Biochemist: The target is a PAS domain S-box protein from Shouchella clausii, possibly just one domain of it.

Target sequence: MYRIDLHGNIVDLNDKFMQVTGYKQEDALGKSILTYVQPDDHERLRWKLEQVKLTRRAHQCNQVRINHRYGDRVIVNCASVPIIIDNELVGITGYATNITKY

Starting minibinder: SSARRRIRLLLAFAVFAYRQAGGSGSFVEEFLDEEQLEFLSSFARLPGAREEAVEVARELGLSEEEARRFARFLLEAVARRQ

Predicted complex (target, then binder):
Amino acid sequence: MYRIDLHGNIVDLNDKFMQVTGYKQEDALGKSILTYVQPDDHERLRWKLEQVKLTRRAHQCNQVRINHRYGDRVIVNCASVPIIIDNELVGITGYATNITKY
Amino acid sequence: SSARRRIRLLLAFAVFAYRQAGGSGSFVEEFLDEEQLEFLSSFARLPGAREEAVEVARELGLSEEEARRFARFLLEAVARRQ
Repeated sequence: MYRIDLHGNIVDLNDKFMQVTGYKQEDALGKSILTYVQPDDHERLRWKLEQVKLTRRAHQCNQVRINHRYGDRVIVNCASVPIIIDNELVGITGYATNITKY
Repeated sequence: SSARRRIRLLLAFAVFAYRQAGGSGSFVEEFLDEEQLEFLSSFARLPGAREEAVEVARELGLSEEEARRFARFLLEAVARRQ
């Protein structure tokens, strides 16, 4: 699980996400979720996260290349959903599934 | 309250994961870590826990029937933890 604010900055992570990425919560909090994504995937992921906010619906972004902490490349499928409290959009939460094949 | 906000955020994620798992209980172990499962276990013991879970699921667009099924699967899954 990850949670980001409306600016795309990480506000919470769980152990499952940290296992996939190799990053610790203390290093990741307050940074953009794009910091850990290979630059070639930035525009595509940013577009999907914008669609989550605009449509207020879940969106998937597949085959996102993540820079692992120790240099290994990890590929994930991301699923994101808006967080709505009292009819107010307050953020985005989701999960990443490791699909790295070799 | 801060605790109520925290539980509602976690329930919102759980509803989403439940729907992605095809309406099964497998989402609990796949996407939640031990700290989150312990937190949900404590929540599940409180009066009104089922109603709160149903309310969050309804706010996220589940029907009354789907929301009650979600709440049952979630609360049963966390209740089995030792």

Structural biologist: All the structures and outcomes we discuss are computed rather than measured.

Biochemist: The first step is Gln20Arg, in the binder's first helix. What happens?

Structural biologist: It is predicted to bind worse. Gln20 rests against target Tyr95, whereas the arginine variant cannot be placed reliably. A longer, charged side chain may suit that spot poorly. The starting design remains the parent sequence.

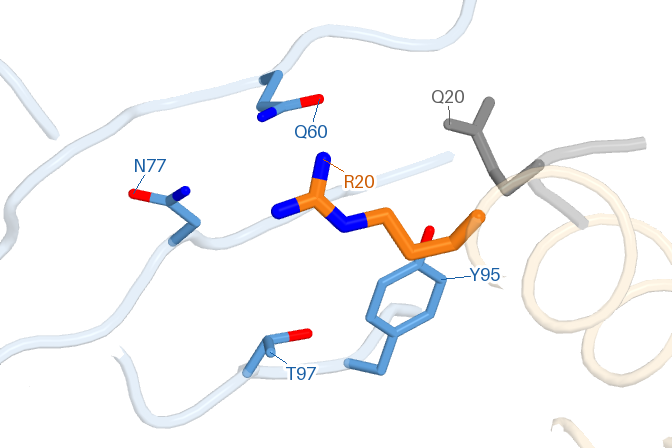
Gln20Arg, with the old side chain gray, the new one orange, and target Gln60, Asn77, Tyr95 and Thr97 blue. Here and below, any dashes link polar atoms that lie close in one sampled model; the text goes by what most predictions agree on, which may be fewer bonds.

Biochemist: And Phe16Thr, in the same helix?

Structural biologist: Predicted binding is about the same, so phenylalanine stays. Its ring covers target Ala58, Ala79, Ser80, Val81 and Tyr95, while threonine reaches only Val81. Other contacts shift too, and new ones, from binder Leu10 to target Met1 and binder Leu60 to target Val81, may compensate.

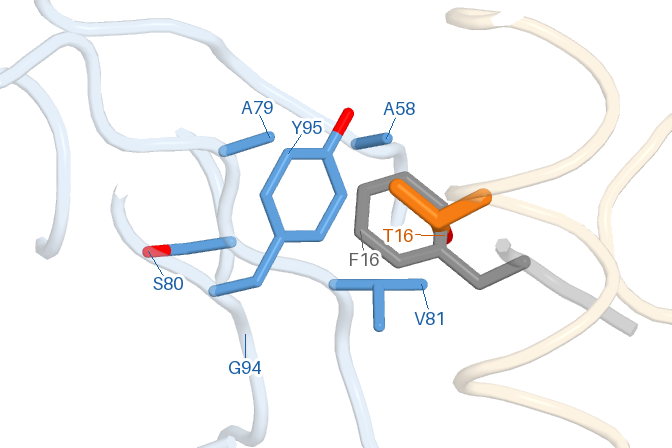
Phe16Thr beside target Ala58, Ala79, Ser80, Val81 and Tyr95.

Biochemist: What about Leu32Glu, in the loop after the second helix?

Structural biologist: That replacement is predicted to impair binding. Leucine only grazes target Asn14 and Lys16, and the glutamate variant has no dependable pose, so the contacts leave the loss unexplained.

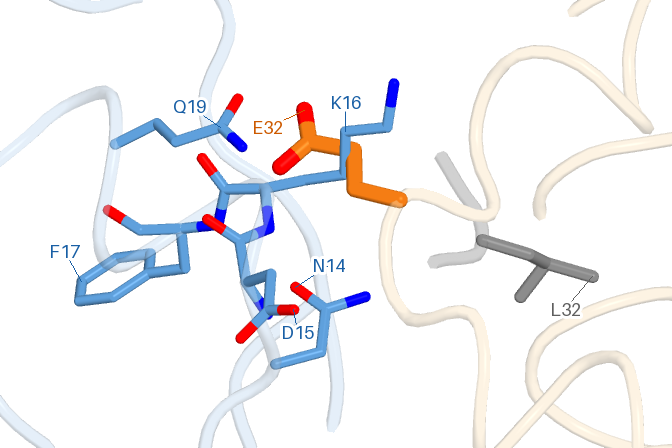
Leu32Glu laid onto the parent's pose, near target Asn14, Asp15 and Lys16.

Biochemist: How does Leu9Val, in the first helix, fare?

Structural biologist: It is predicted to bind far more tightly and becomes the parent sequence. Leucine touches target Arg3, Ile83 and Ile85; valine keeps Arg3 and Ile83. Binder Arg8 now meets target Ile85, binder Leu10 reaches target Met1, and binder Arg4 forms a salt bridge with target Asp86. The smaller hydrophobic side chain probably lets the helix settle better against the target's strands.

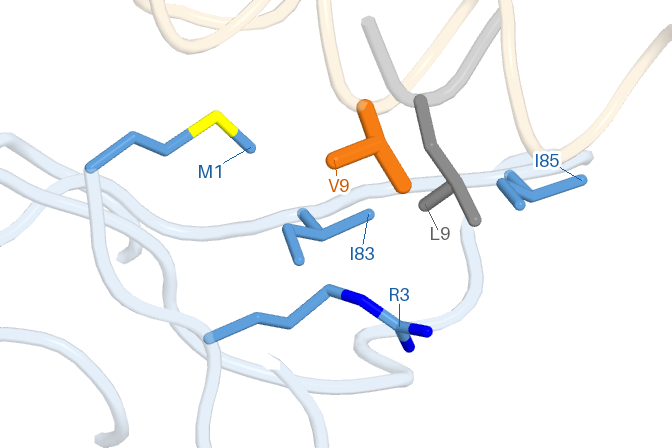
Leu9Val among target Met1, Arg3, Ile83 and Ile85.

Biochemist: What does Glu30Tyr do in the second helix?

Structural biologist: The modelled interface deteriorates. Either side chain merely brushes target Lys16, but a backbone hydrogen bond between binder Phe31 and target Met1 disappears. Removing a negative charge near the lysine might matter, though the cause is uncertain.

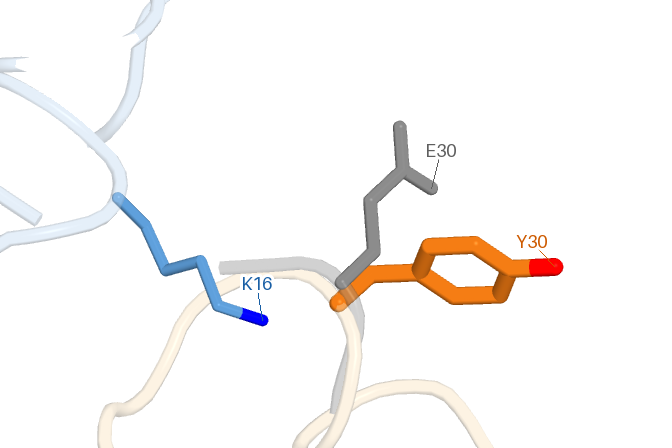
Glu30Tyr near target Lys16.

Biochemist: And Gly61Leu, in the loop after the fourth helix?

Structural biologist: It is predicted to bind more weakly. Both residues hardly reach target Arg57. Elsewhere, binder Phe27 leaves target Tyr95, and binder Phe31 and Leu32 lose their contacts with target Met1. Glycine allows backbone shapes that leucine disfavors, so the effect may be indirect.

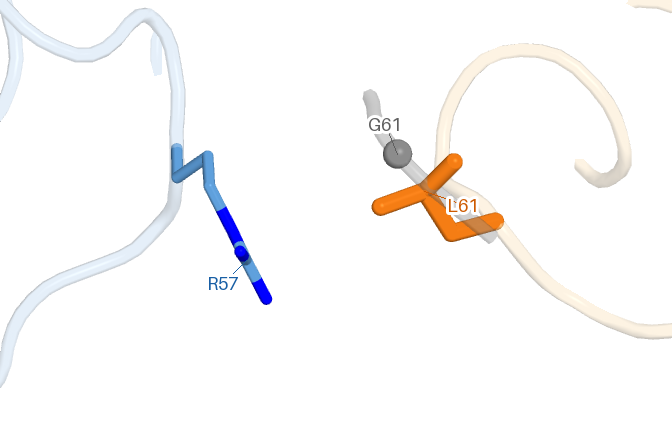
Gly61Leu near target Arg57.

Biochemist: Back in the first helix, what comes of Val9Trp?

Structural biologist: This variant is predicted to bind far worse. Valine fits against target Arg3 and Ile83, but with tryptophan no reliable arrangement emerges. Together with the leucine comparison, that suggests there is little room here.

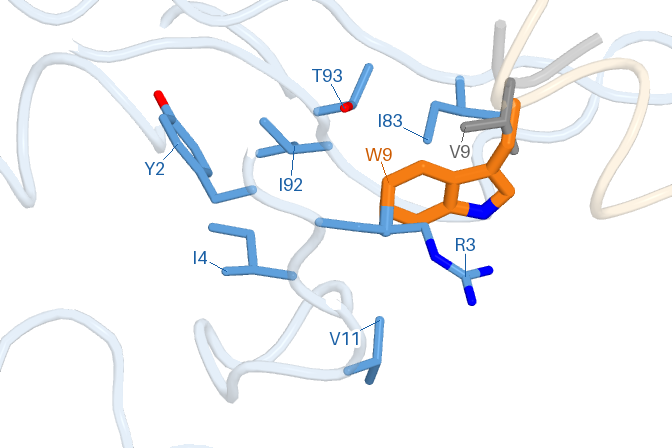
Val9Trp with target Arg3, Ile83, Ile92 and Thr93.

Biochemist: What about Leu32Ala in the loop?

Structural biologist: It is predicted to diminish binding sharply. In the current parent sequence, Leu32 lies against target Met1; with alanine, the binder's placement becomes uncertain. A methyl group is probably too short to supply that hydrophobic contact.

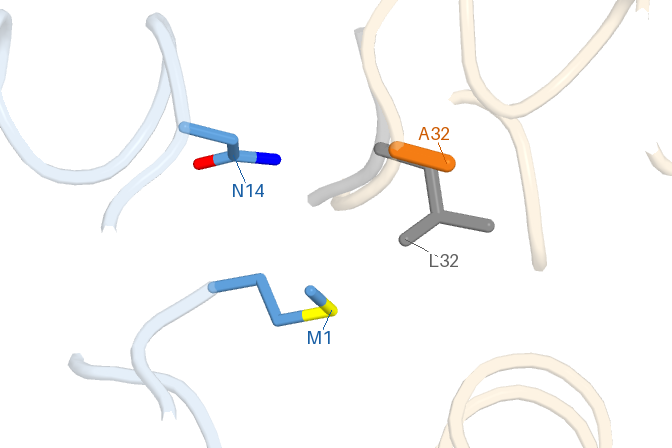
Leu32Ala beside target Met1 and Asn14.

Biochemist: How does Phe13Asn, in the first helix, turn out?

Structural biologist: The modelled interface deteriorates greatly. Phenylalanine lies across target Met1, Thr93, Gly94 and Tyr95, while the asparagine variant finds no convincing pose. Glycine's lack of a side chain likely leaves a shallow hollow that a ring fills and a small polar amide cannot.

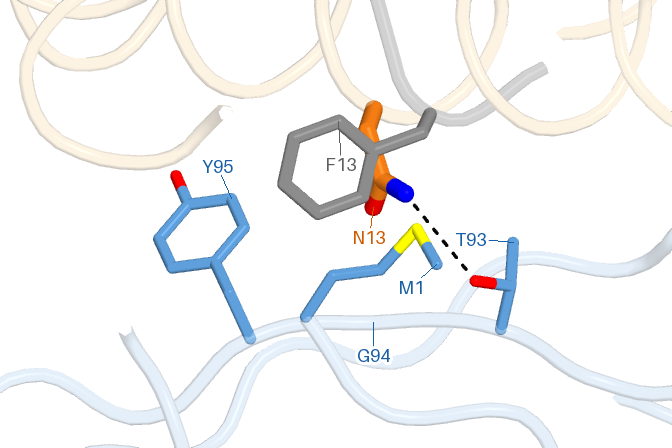
Phe13Asn with target Met1, Thr93, Gly94 and Tyr95.

Biochemist: And Ser42Arg, in the third helix?

Structural biologist: Predicted binding hardly changes, and serine stays. Neither residue makes a lasting contact with the target. The backbone hydrogen bond from binder Phe31 to target Met1 goes here too, which suggests it is dispensable.

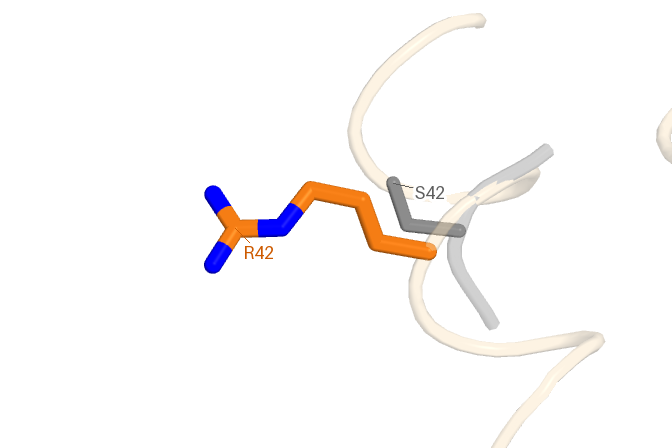
Ser42Arg, with no target residue close enough to draw.

Biochemist: The next step is Leu32Met, in the loop again. What follows?

Structural biologist: It is predicted to bind worse. Methionine gives up leucine's packing against target Met1 and only skims target Asn14 and Lys16. The neighboring backbone bond to Met1 is also lost. Hydrophobicity alone seems insufficient, and leucine's branched shape may matter.

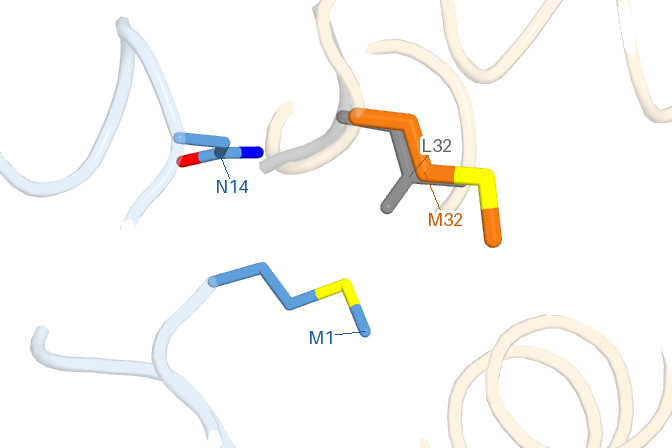
Leu32Met beside target Met1 and Asn14.

Biochemist: What does Phe13Tyr do in the first helix?

Structural biologist: The replacement is predicted to impair binding. Tyrosine gains a hydrogen bond to the backbone of target Met1 and keeps the ring's contacts except with Thr93. However, binder Arg8, Val9 and Leu10 come away from target Ile85, Arg3 and Met1, respectively. Accommodating the hydroxyl may shift the helix, costing more than the new bond provides.

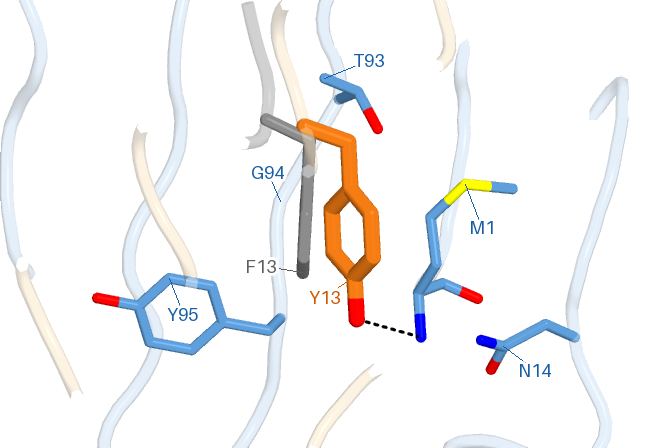
Phe13Tyr with target Met1, Thr93, Gly94 and Tyr95.

Biochemist: And Phe31Ile, in the second helix?

Structural biologist: It is predicted to bind much more weakly. Both residues touch target Tyr95 and make a backbone hydrogen bond to target Asn14, and binder Val9 even gains contact with target Thr93. The contacts don't explain this, though a flat ring may fit against the tyrosine better.

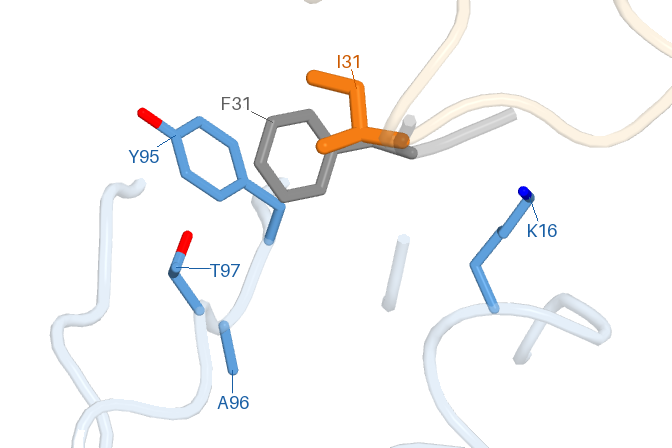
Phe31Ile near target Lys16, Tyr95, Ala96 and Thr97.

Biochemist: What comes of Phe16Leu, in the first helix?

Structural biologist: The modelled interface improves greatly, making this the parent sequence. In the preceding parent, phenylalanine touches target Ala58, Ala79, Val81 and Tyr95; leucine trades Ala58 for Ser80. The gain comes despite losing binder Phe27's contact with target Tyr95 and binder Phe31's backbone bond to target Met1. Leucine may fit this largely hydrophobic patch more comfortably than phenylalanine while covering more than threonine.

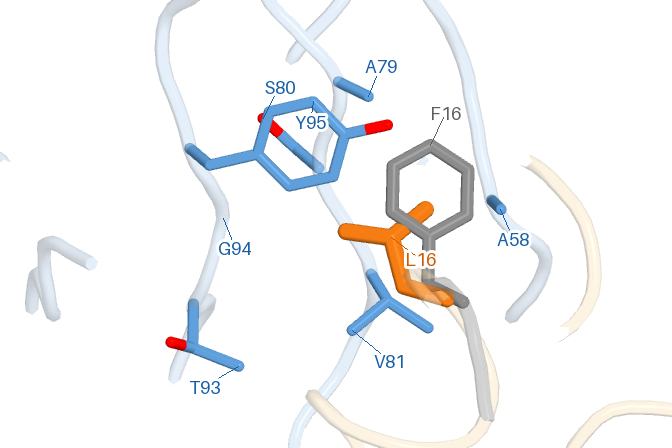
Phe16Leu among target Ala58, Ala79, Ser80, Val81 and Tyr95.

Biochemist: How about Leu10Ile, in the same helix?

Structural biologist: That is predicted to diminish binding severely. Leucine leans on target Met1, whereas isoleucine has no consistent partner. Binder Phe13 also loses target Thr93, and binder Leu32 loses target Met1. Branching closer to the backbone may disrupt the hydrophobic cluster around that methionine.

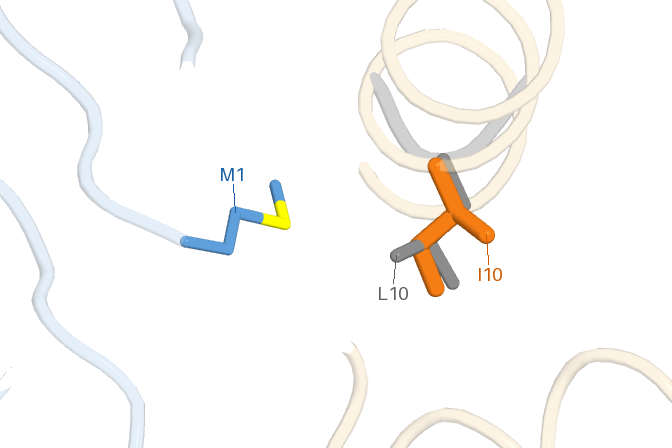
Leu10Ile beside target Met1.

Biochemist: What happens with Glu59Asn, in the fourth helix?

Structural biologist: It is predicted to bind about as well and is not carried forward. Glutamate grazes target Arg56, Arg57 and Ile84, and asparagine just Arg57 and Ile84, while binder Gln20 picks up target Ala79. The charge seems to contribute little at this edge.

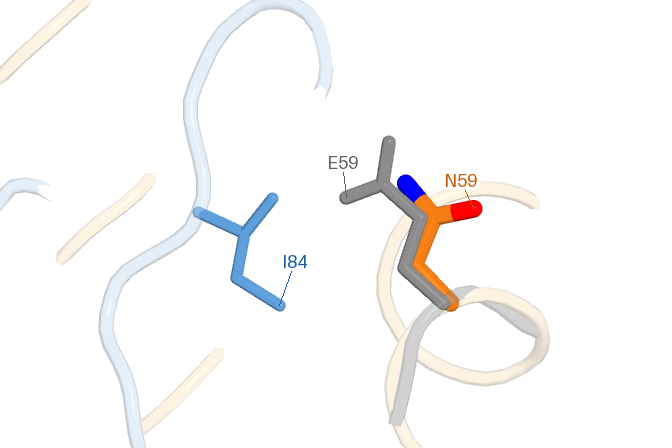
Glu59Asn near target Ile84.

Biochemist: And Gln36Glu, in the third helix?

Structural biologist: Predicted binding stays level, so glutamine remains. Both side chains sit against target Asn14 and hydrogen-bond to it, presumably because either can accept a bond from its amide. Binder Phe31, Leu32 and Asp33 gain contacts with target Met1, Lys16 and Asn14, respectively, without evident benefit.

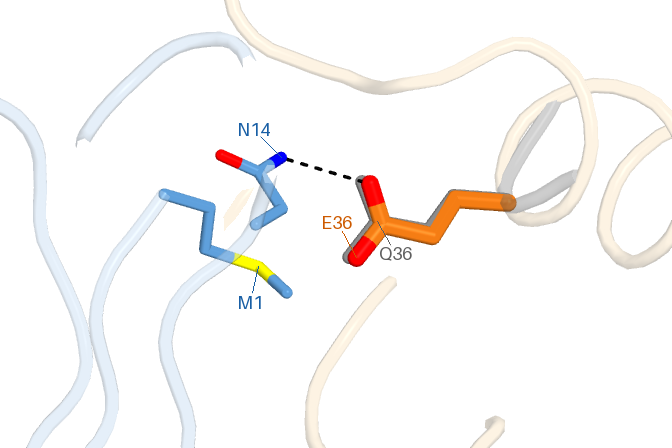
Gln36Glu with target Met1 and Asn14.

Biochemist: Which design is best overall?

Structural biologist: The one carrying Leu9Val/Phe16Leu, which has a confidently modelled interface and is predicted to bind far better than the start.

Final sequence: SSARRRIRVLLAFAVLAYRQAGGSGSFVEEFLDEEQLEFLSSFARLPGAREEAVEVARELGLSEEEARRFARFLLEAVARRQ

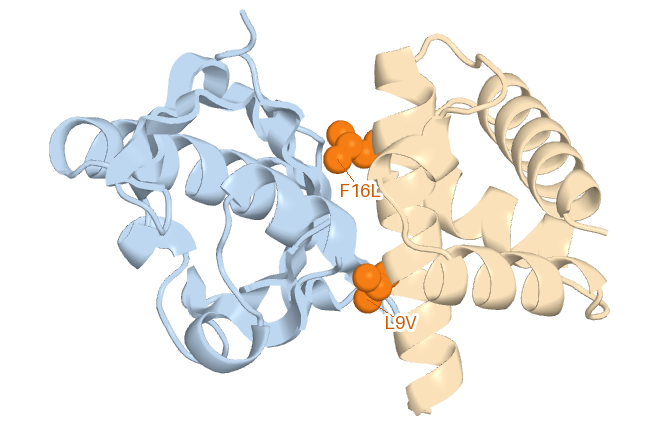
The whole final complex, with the target pale blue, the binder pale orange and the Leu9Val/Phe16Leu side chains as orange spheres.

Biochemist: So what does this target want from a binder?

Structural biologist: The predictions favor closely fitted hydrophobic side chains along the binder's first helix: a small valine at 9 against target Arg3 and Ile83, phenylalanine at 13 over target Thr93, Gly94 and Tyr95, and leucine at 16 on target Ala79, Ser80 and Val81. They also favor leucines at binder positions 10 and 32 around target Met1, and phenylalanine at 31 against target Tyr95.

Polar contacts border this core, with binder Arg4, Gln20 and Gln36 meeting target Asp86, Gln60 and Asn14, respectively, although no step isolates the salt bridge's contribution. Binder positions 36, 42 and 59 tolerate the replacements tried.

In the binder, the predictions argue against bulk at 9, asparagine or tyrosine at 13, isoleucine at 10 or 31, arginine at 20, tyrosine at 30, leucine at 61, and glutamate, alanine or methionine at 32. Overall, they favor a good fit of shape over simply adding hydrogen bonds.